# Mutating a minibinder against a head-to-tail stopper

Target, a head-to-tail stopper protein: MALVIPVVSFTRAGTVLPNAQVGDTVEGHTLENDGRVGLLVRNTDTLAPHNVTIALTRTVDGQSVTPRVVSVPADRSLALGPFAPGDYGSNVTITVDSVSLTLVAFRVA

Starting binder, 81 residues: SPGFSLEKLSDDGEYELSILIEKPDSEKEVKQYAEDVVTIAVFAGFGPNADFSIKKVDYEVDPKNPKLLRLKVNFKVKLLQ

The target site combined hydrophobic residues, including Phe10, Leu17, Leu40 and Phe106, with the polar side chains of Arg42, Asp75 and Ser77. The binder faced it with a helix and its first two strands.

Nothing here was made or measured: all structures and outcomes were computed. Each round mutated the baseline, the best binder so far, and only improvements were carried forward.

## Round 1: Glu35Thr, Ile40Val

Threonine in place of Glu35, with valine in place of Ile40, was predicted to destabilize binding. Glu35 had formed a salt bridge with target Arg42, while Ile40 nestled among target Phe10, Leu40 and Phe106. The variant could not be placed reliably, and either shortened side chain might have been responsible.

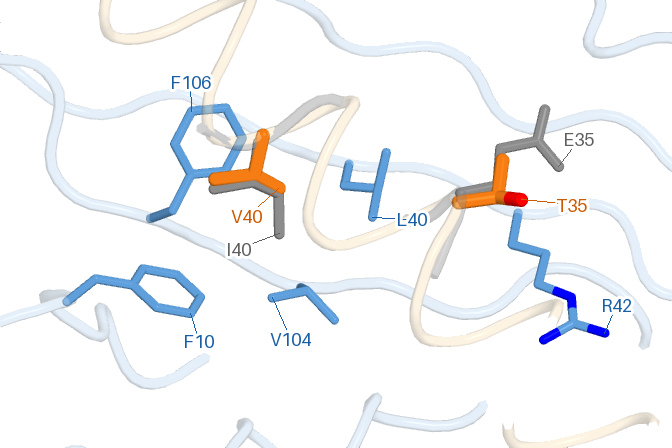
Ile40Val and Glu35Thr near target Phe10, Leu40, Arg42 and Phe106, with old side chains gray, new ones orange and target residues blue. The close-ups each come from a single predicted structure, whose polar contacts are dashed; the text counts only contacts that most of the models share.

## Round 2: Ile40His, Ala44Arg

The variant with histidine in place of Ile40 and arginine in place of Ala44 was expected to bind less tightly. Ala44 had grazed target Arg107 and Val108. The new pose was uncertain, but polar histidine in a hydrophobic patch and added positive charge near Arg107 were both plausible liabilities.

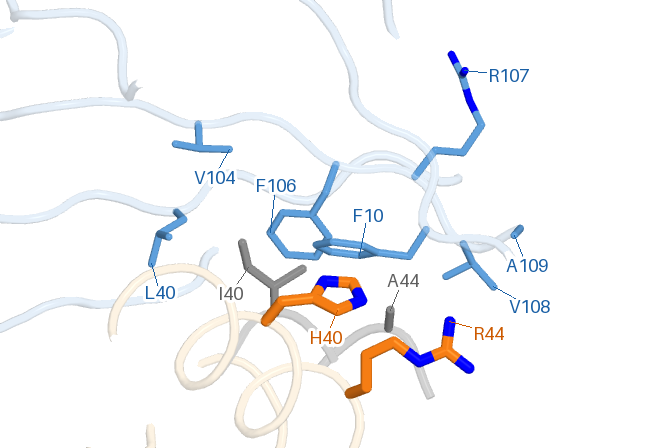
Ile40His and Ala44Arg near target Phe10, Leu40, Phe106 and Arg107.

## Round 3: Pro2Glu, Asp36Val

Relative to the baseline, glutamate in place of Pro2 with valine in place of Asp36 gave worse predicted binding. Pro2 had only brushed target Arg12, whereas Asp36 made a salt bridge with target Arg42 and a hydrogen bond to Ser77. Valine can make neither, a likely cost, although no dependable pose emerged.

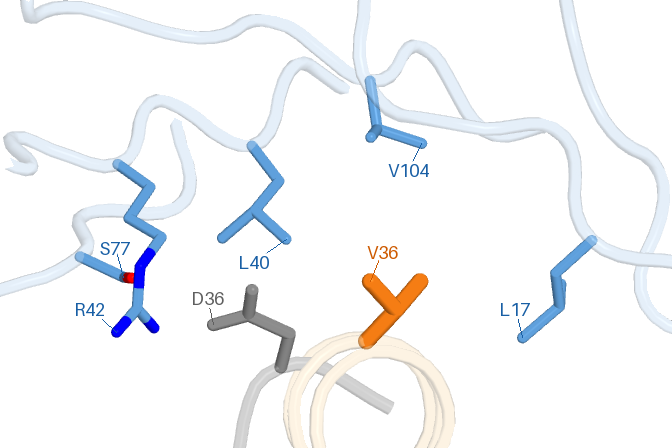
Asp36Val near target Leu40, Arg42 and Ser77.

## Round 4: Phe43Met

Methionine in place of Phe43 was expected to lower affinity. The ring had covered target Ala79 through Pro82, Phe106 and Val108. The variant's placement was unreliable, but a flexible chain probably filled this broad surface less well.

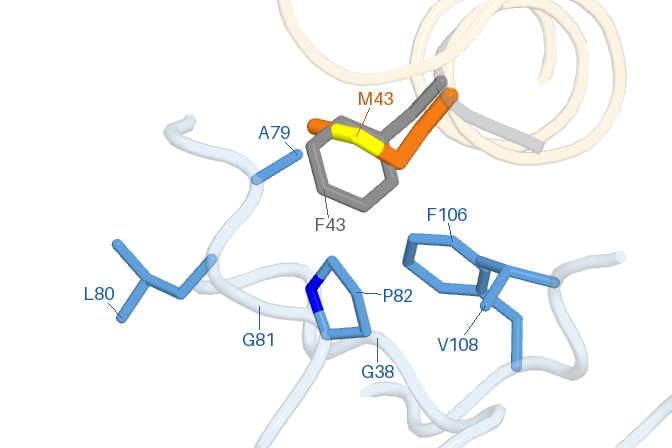
Phe43Met, laid onto the earlier pose, near target Ala79 through Pro82, Phe106 and Val108.

## Round 5: Glu22Lys

With lysine in place of Glu22, the modelled binder bound more readily and became the baseline. Glutamate had skimmed target Val16 and Asn19; lysine skimmed only Val16. Binder Tyr33 gained contact with target Leu17, so the benefit may have been indirect.

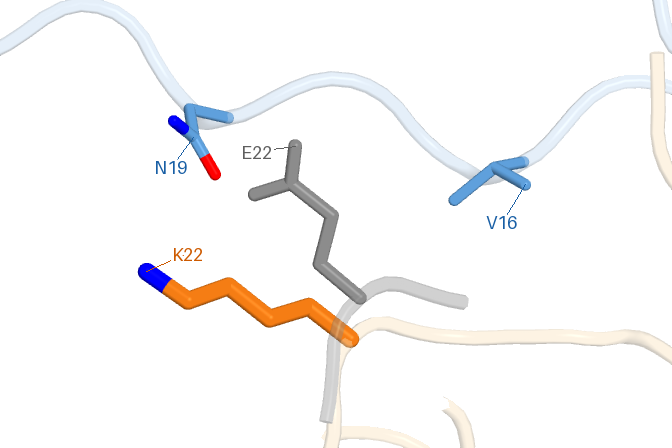
Glu22Lys near target Val16 and Asn19.

## Round 6: Glu16Arg, Ala44Met

Arginine in place of Glu16, with methionine in place of Ala44, was predicted to stabilize binding, and both were kept. Binder position 16 made no lasting contact either way. Methionine, like alanine, rested against target Phe106 and perhaps offered more hydrophobic surface, though its effect was not isolated.

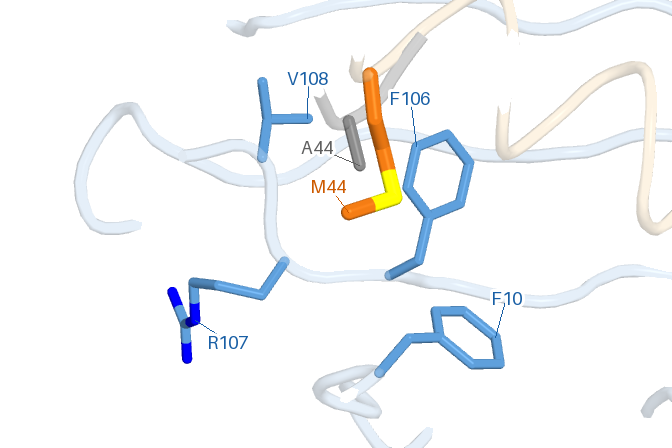
Ala44Met near target Phe10 and Phe106.

## Round 7: Ile19Gly

The variant with glycine in place of Ile19 was expected to bind less tightly. Its contact with target Phe10 vanished, as did binder Leu20's backbone hydrogen bond to target Leu17 and binder Ile21's packing there. Flexible glycine probably loosened the second strand.

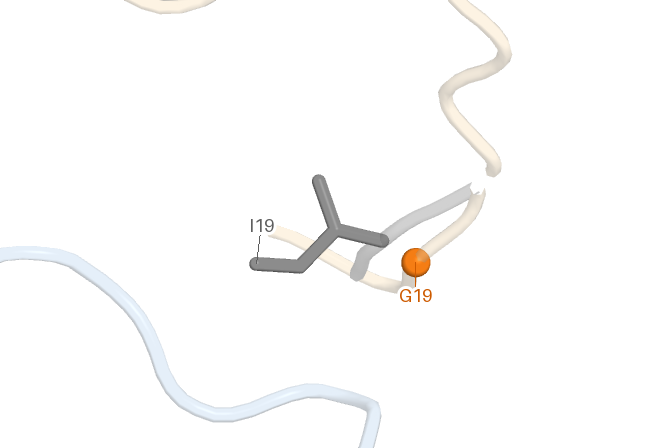
Ile19Gly, with the old binder laid onto the new pose.

## Round 8: Gln32Asn, Val37Gly

Relative to the baseline, asparagine in place of Gln32 with glycine in place of Val37 gave better predicted binding, and both were retained. Asn32 stayed against target Arg42 and added a hydrogen bond, while Gly37 gave up contact with target Leu17. Binder Ile19 shifted from target Phe10 to Leu17, and binder Lys28 gained a salt bridge with target Asp75, suggesting that the interface had resettled.

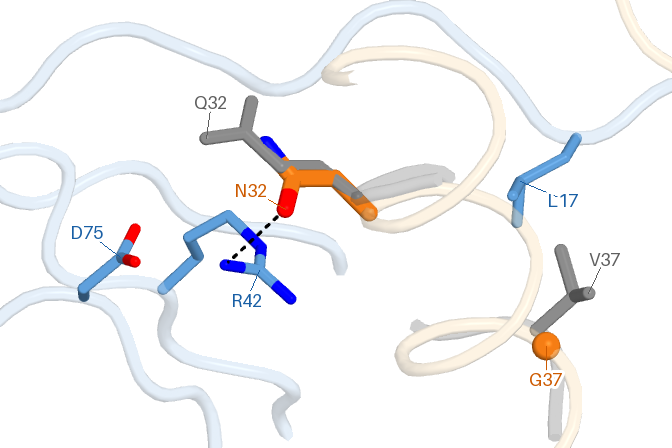
Gln32Asn and Val37Gly near target Leu17, Arg42 and Asp75.

## Round 9: Leu20Gln, Tyr33Phe, Glu35Gln

Glutamine in place of both Leu20 and Glu35, with phenylalanine in place of Tyr33, was expected to lower affinity sharply. Gln20 kept the backbone bond to target Leu17 but lost leucine's packing against Gly14 and Val16. Gln35 reduced the salt bridge with target Arg42 to a hydrogen bond. Either loss could have mattered, while Phe33 still met Leu17.

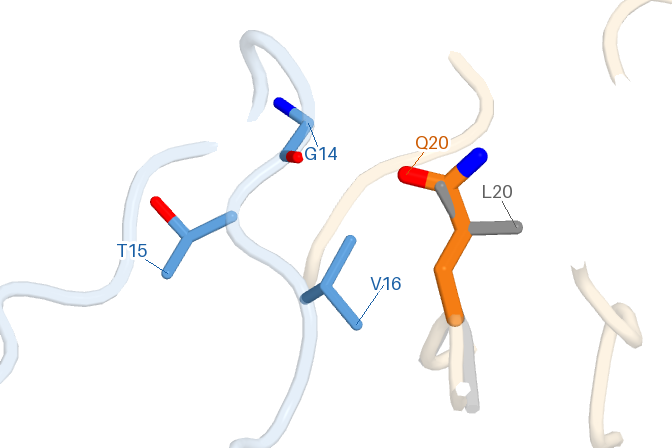
Leu20Gln near target Gly14, Thr15 and Val16.

## Round 10: Phe4His, Leu20Val, Ile40Phe

With histidine in place of Phe4, valine in place of Leu20 and phenylalanine in place of Ile40, the modelled binder bound far less readily. Phe4 and Ile40 had both leaned on target Phe10, and Leu20 on target Val16. Poorer hydrophobic fit was plausible, but no trustworthy pose showed it.

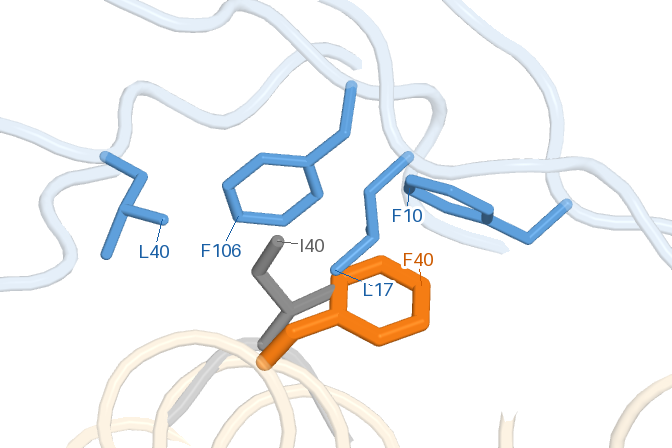
Ile40Phe near target Phe10, Leu17, Leu40 and Phe106.

## Round 11: Phe75Leu

Leucine in place of Phe75 was predicted to stabilize binding and was kept. Neither side chain, on the fourth strand, steadily engaged the target. Binder Pro2 gained packing against target Arg12, and binder Gly3 a backbone hydrogen bond to it, while Ile19 slipped off target Leu17. An adjustment within the binder's fold may have been responsible.

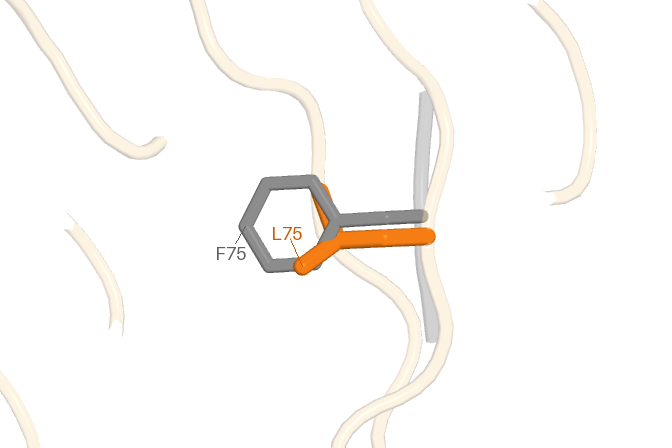
Phe75Leu in the binder.

## Round 12: Tyr33Ala, Gly45Arg, Ser53Thr

The variant with alanine in place of Tyr33, arginine in place of Gly45 and threonine in place of Ser53 was expected to bind more tightly, and became the baseline. Ala33 retained little of tyrosine's contact with target Leu17, and the other positions made no persistent contact. The contacts did not explain the gain.

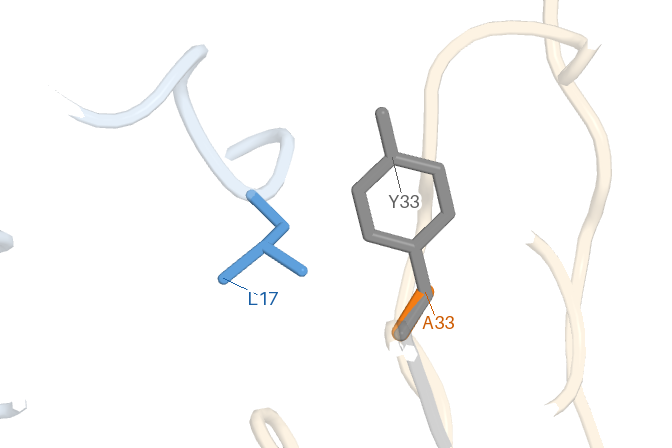
Tyr33Ala near target Leu17.

## Round 13: Pro2Trp, Ile19Val

Relative to the baseline, tryptophan in place of Pro2 with valine in place of Ile19 gave worse predicted binding. Pro2 had rested on target Arg12, and Ile19 was by then back against target Leu17. Both contacts became glancing, perhaps outweighing a new backbone bond between binder Phe4 and target Thr11.

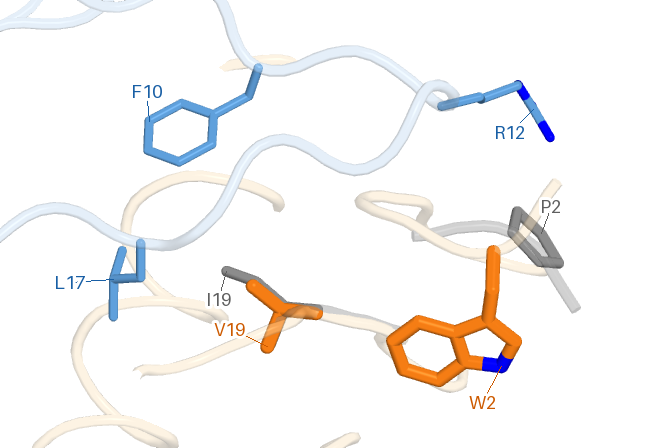
Pro2Trp and Ile19Val near target Phe10, Arg12 and Leu17.

## Round 14: Ile19Gln

Glutamine in place of Ile19 was expected to lower affinity. It scarcely reached target Leu17, and binder Pro2 and Gly3 lost their hold on target Arg12. A polar amide apparently substituted poorly for a hydrophobic, strand-favoring side chain.

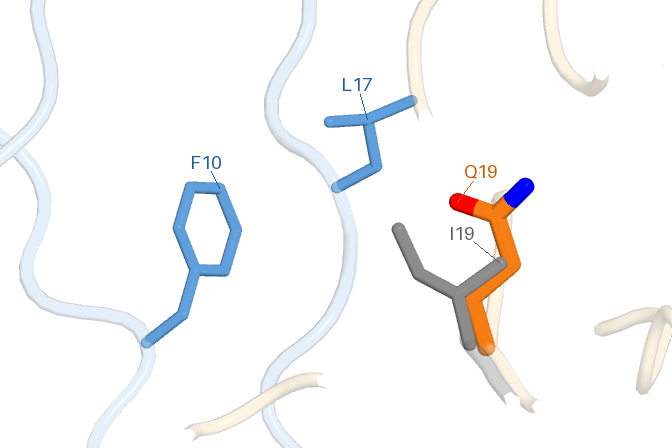
Ile19Gln near target Phe10 and Leu17.

## Round 15: Ala33Trp

With tryptophan in place of Ala33, the modelled binder bound far less readily. The ring lay against target Leu17 and Pro18, where alanine had only brushed Leu17. Its bulk may have been hard to accommodate, though the contacts alone did not explain the loss.

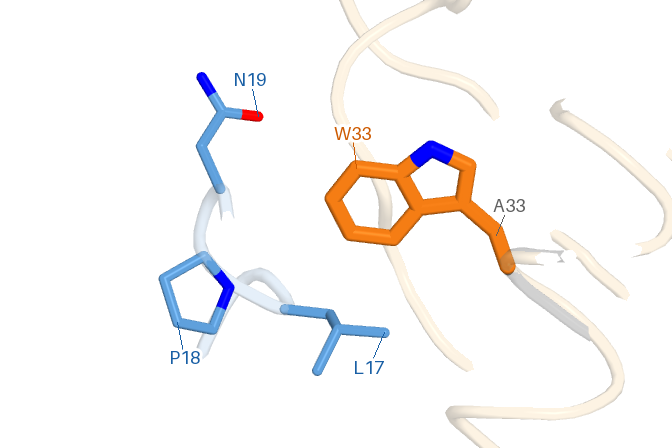
Ala33Trp near target Leu17, Pro18 and Asn19.

## Round 16: Phe4Ser, Glu35Lys

Serine in place of Phe4, with lysine in place of Glu35, was predicted to destabilize binding strongly. Ser4 lost the aromatic contact with target Phe10, and the adjoining binder loop released target Arg12. Lys35 paired with target Asp75 instead of Arg42, while binder Lys28 lost its own bridge to Asp75. Either disruption could have contributed.

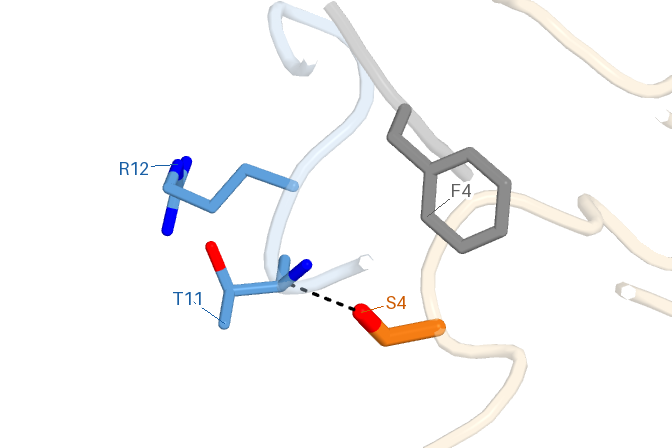
Phe4Ser near target Thr11 and Arg12, with the old binder laid onto the new pose.

## Round 17: Lys22Ile, Glu35Tyr, Asp36Ser

The variant with isoleucine in place of Lys22, tyrosine in place of Glu35 and serine in place of Asp36 was expected to bind less tightly. Position 22 remained peripheral. Tyr35 hydrogen-bonded to target Arg76 and the Ser77 backbone, but this apparently could not offset losing the salt bridges to target Arg42.

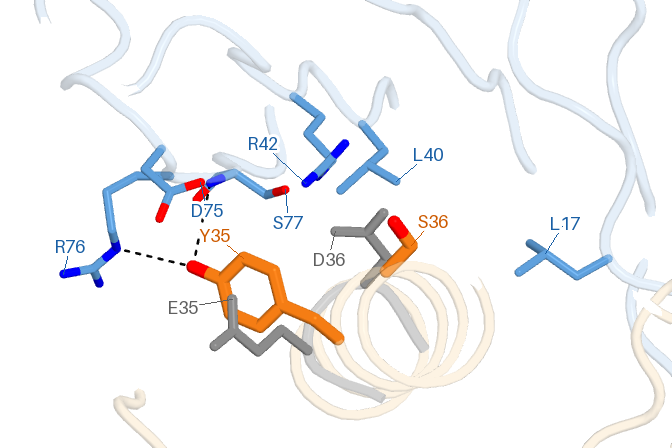
Asp36Ser and Glu35Tyr near target Arg42, Arg76 and Ser77.

## Round 18: Phe4Ala, Asp36Ser

Relative to the baseline, alanine in place of Phe4 with serine in place of Asp36 gave far worse predicted binding. Ala4 hardly reached target Phe10, and Ser36 lost aspartate's bonds to target Arg42 and Ser77. Hydrophobic and electrostatic losses probably combined.

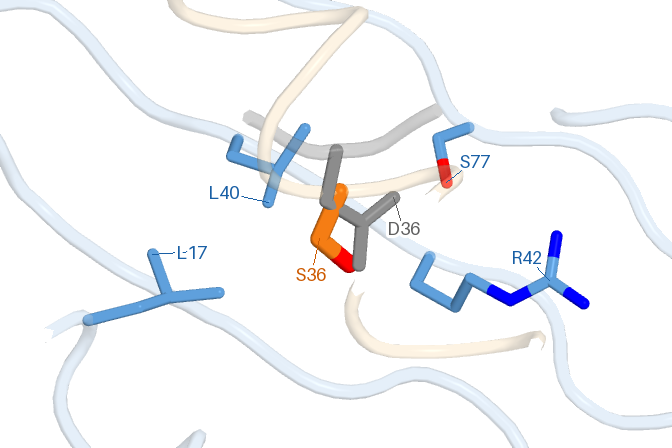
Asp36Ser near target Leu17, Leu40, Arg42 and Ser77.

## Round 19: Ala33Leu

Leucine in place of Ala33 was expected to leave affinity about the same, so alanine stayed. Leucine made fuller contact with target Leu17, but binder Asn32 lost its hydrogen bond to target Arg42, possibly an even trade.

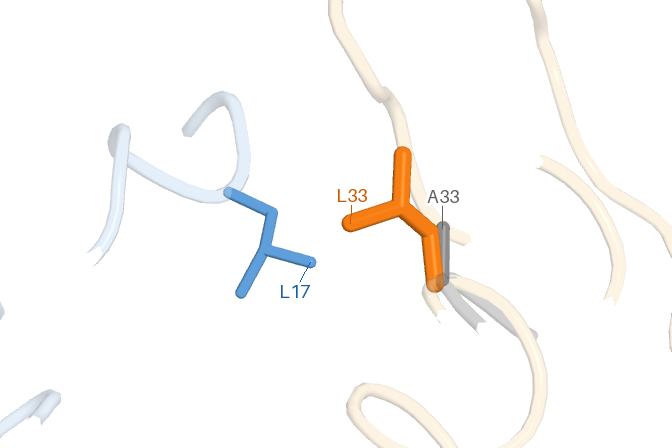
Ala33Leu near target Leu17.

## The resulting design

The best design came from round 12: SPGFSLEKLSDDGEYRLSILIKKPDSEKEVKNAAEDGVTIAVFMRFGPNADFTIKKVDYEVDPKNPKLLRLKVNLKVKLLQ

It carried Arg16, Lys22, Asn32, Ala33, Gly37, Met44, Arg45, Thr53 and Leu75. Its interface was modelled confidently, and its predicted binding was far better than at the start.

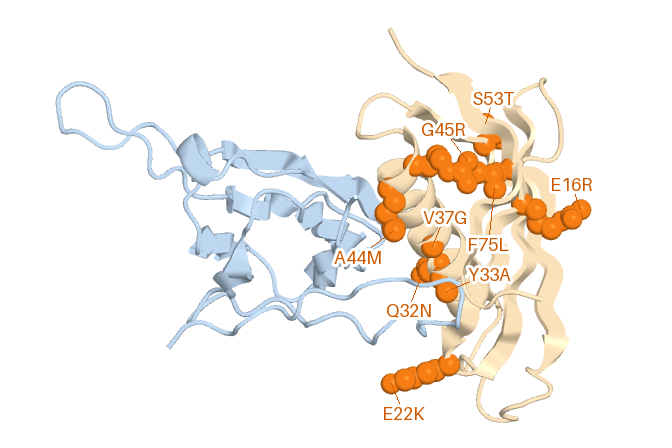
The final complex, with the target pale blue, the binder pale orange and mutated side chains as orange spheres.

## What this target wants from a binder

The predictions favored a hydrophobic helix face, with binder Ile40, aromatic Phe43 and Met44 gathered around target Phe106, and a ring at binder position 4 against target Phe10. Beside these, they favored acidic Glu35 and Asp36 with polar Asn32 around target Arg42, and basic Lys28 opposite target Asp75.

Along target Val16 and Leu17, the preferred binder strand was hydrophobic at positions 19 to 21, with a backbone hydrogen bond from Leu20. Binder Pro2 and Gly3 held target Arg12.

Single mutations argued against methionine at binder position 43, glycine or glutamine at 19, and tryptophan at 33, where alanine or leucine served. Combined mutations suggested, less directly, avoiding a small or polar residue at 4, replacement of Leu20 or Ile40, and loss of the acids at 35 and 36.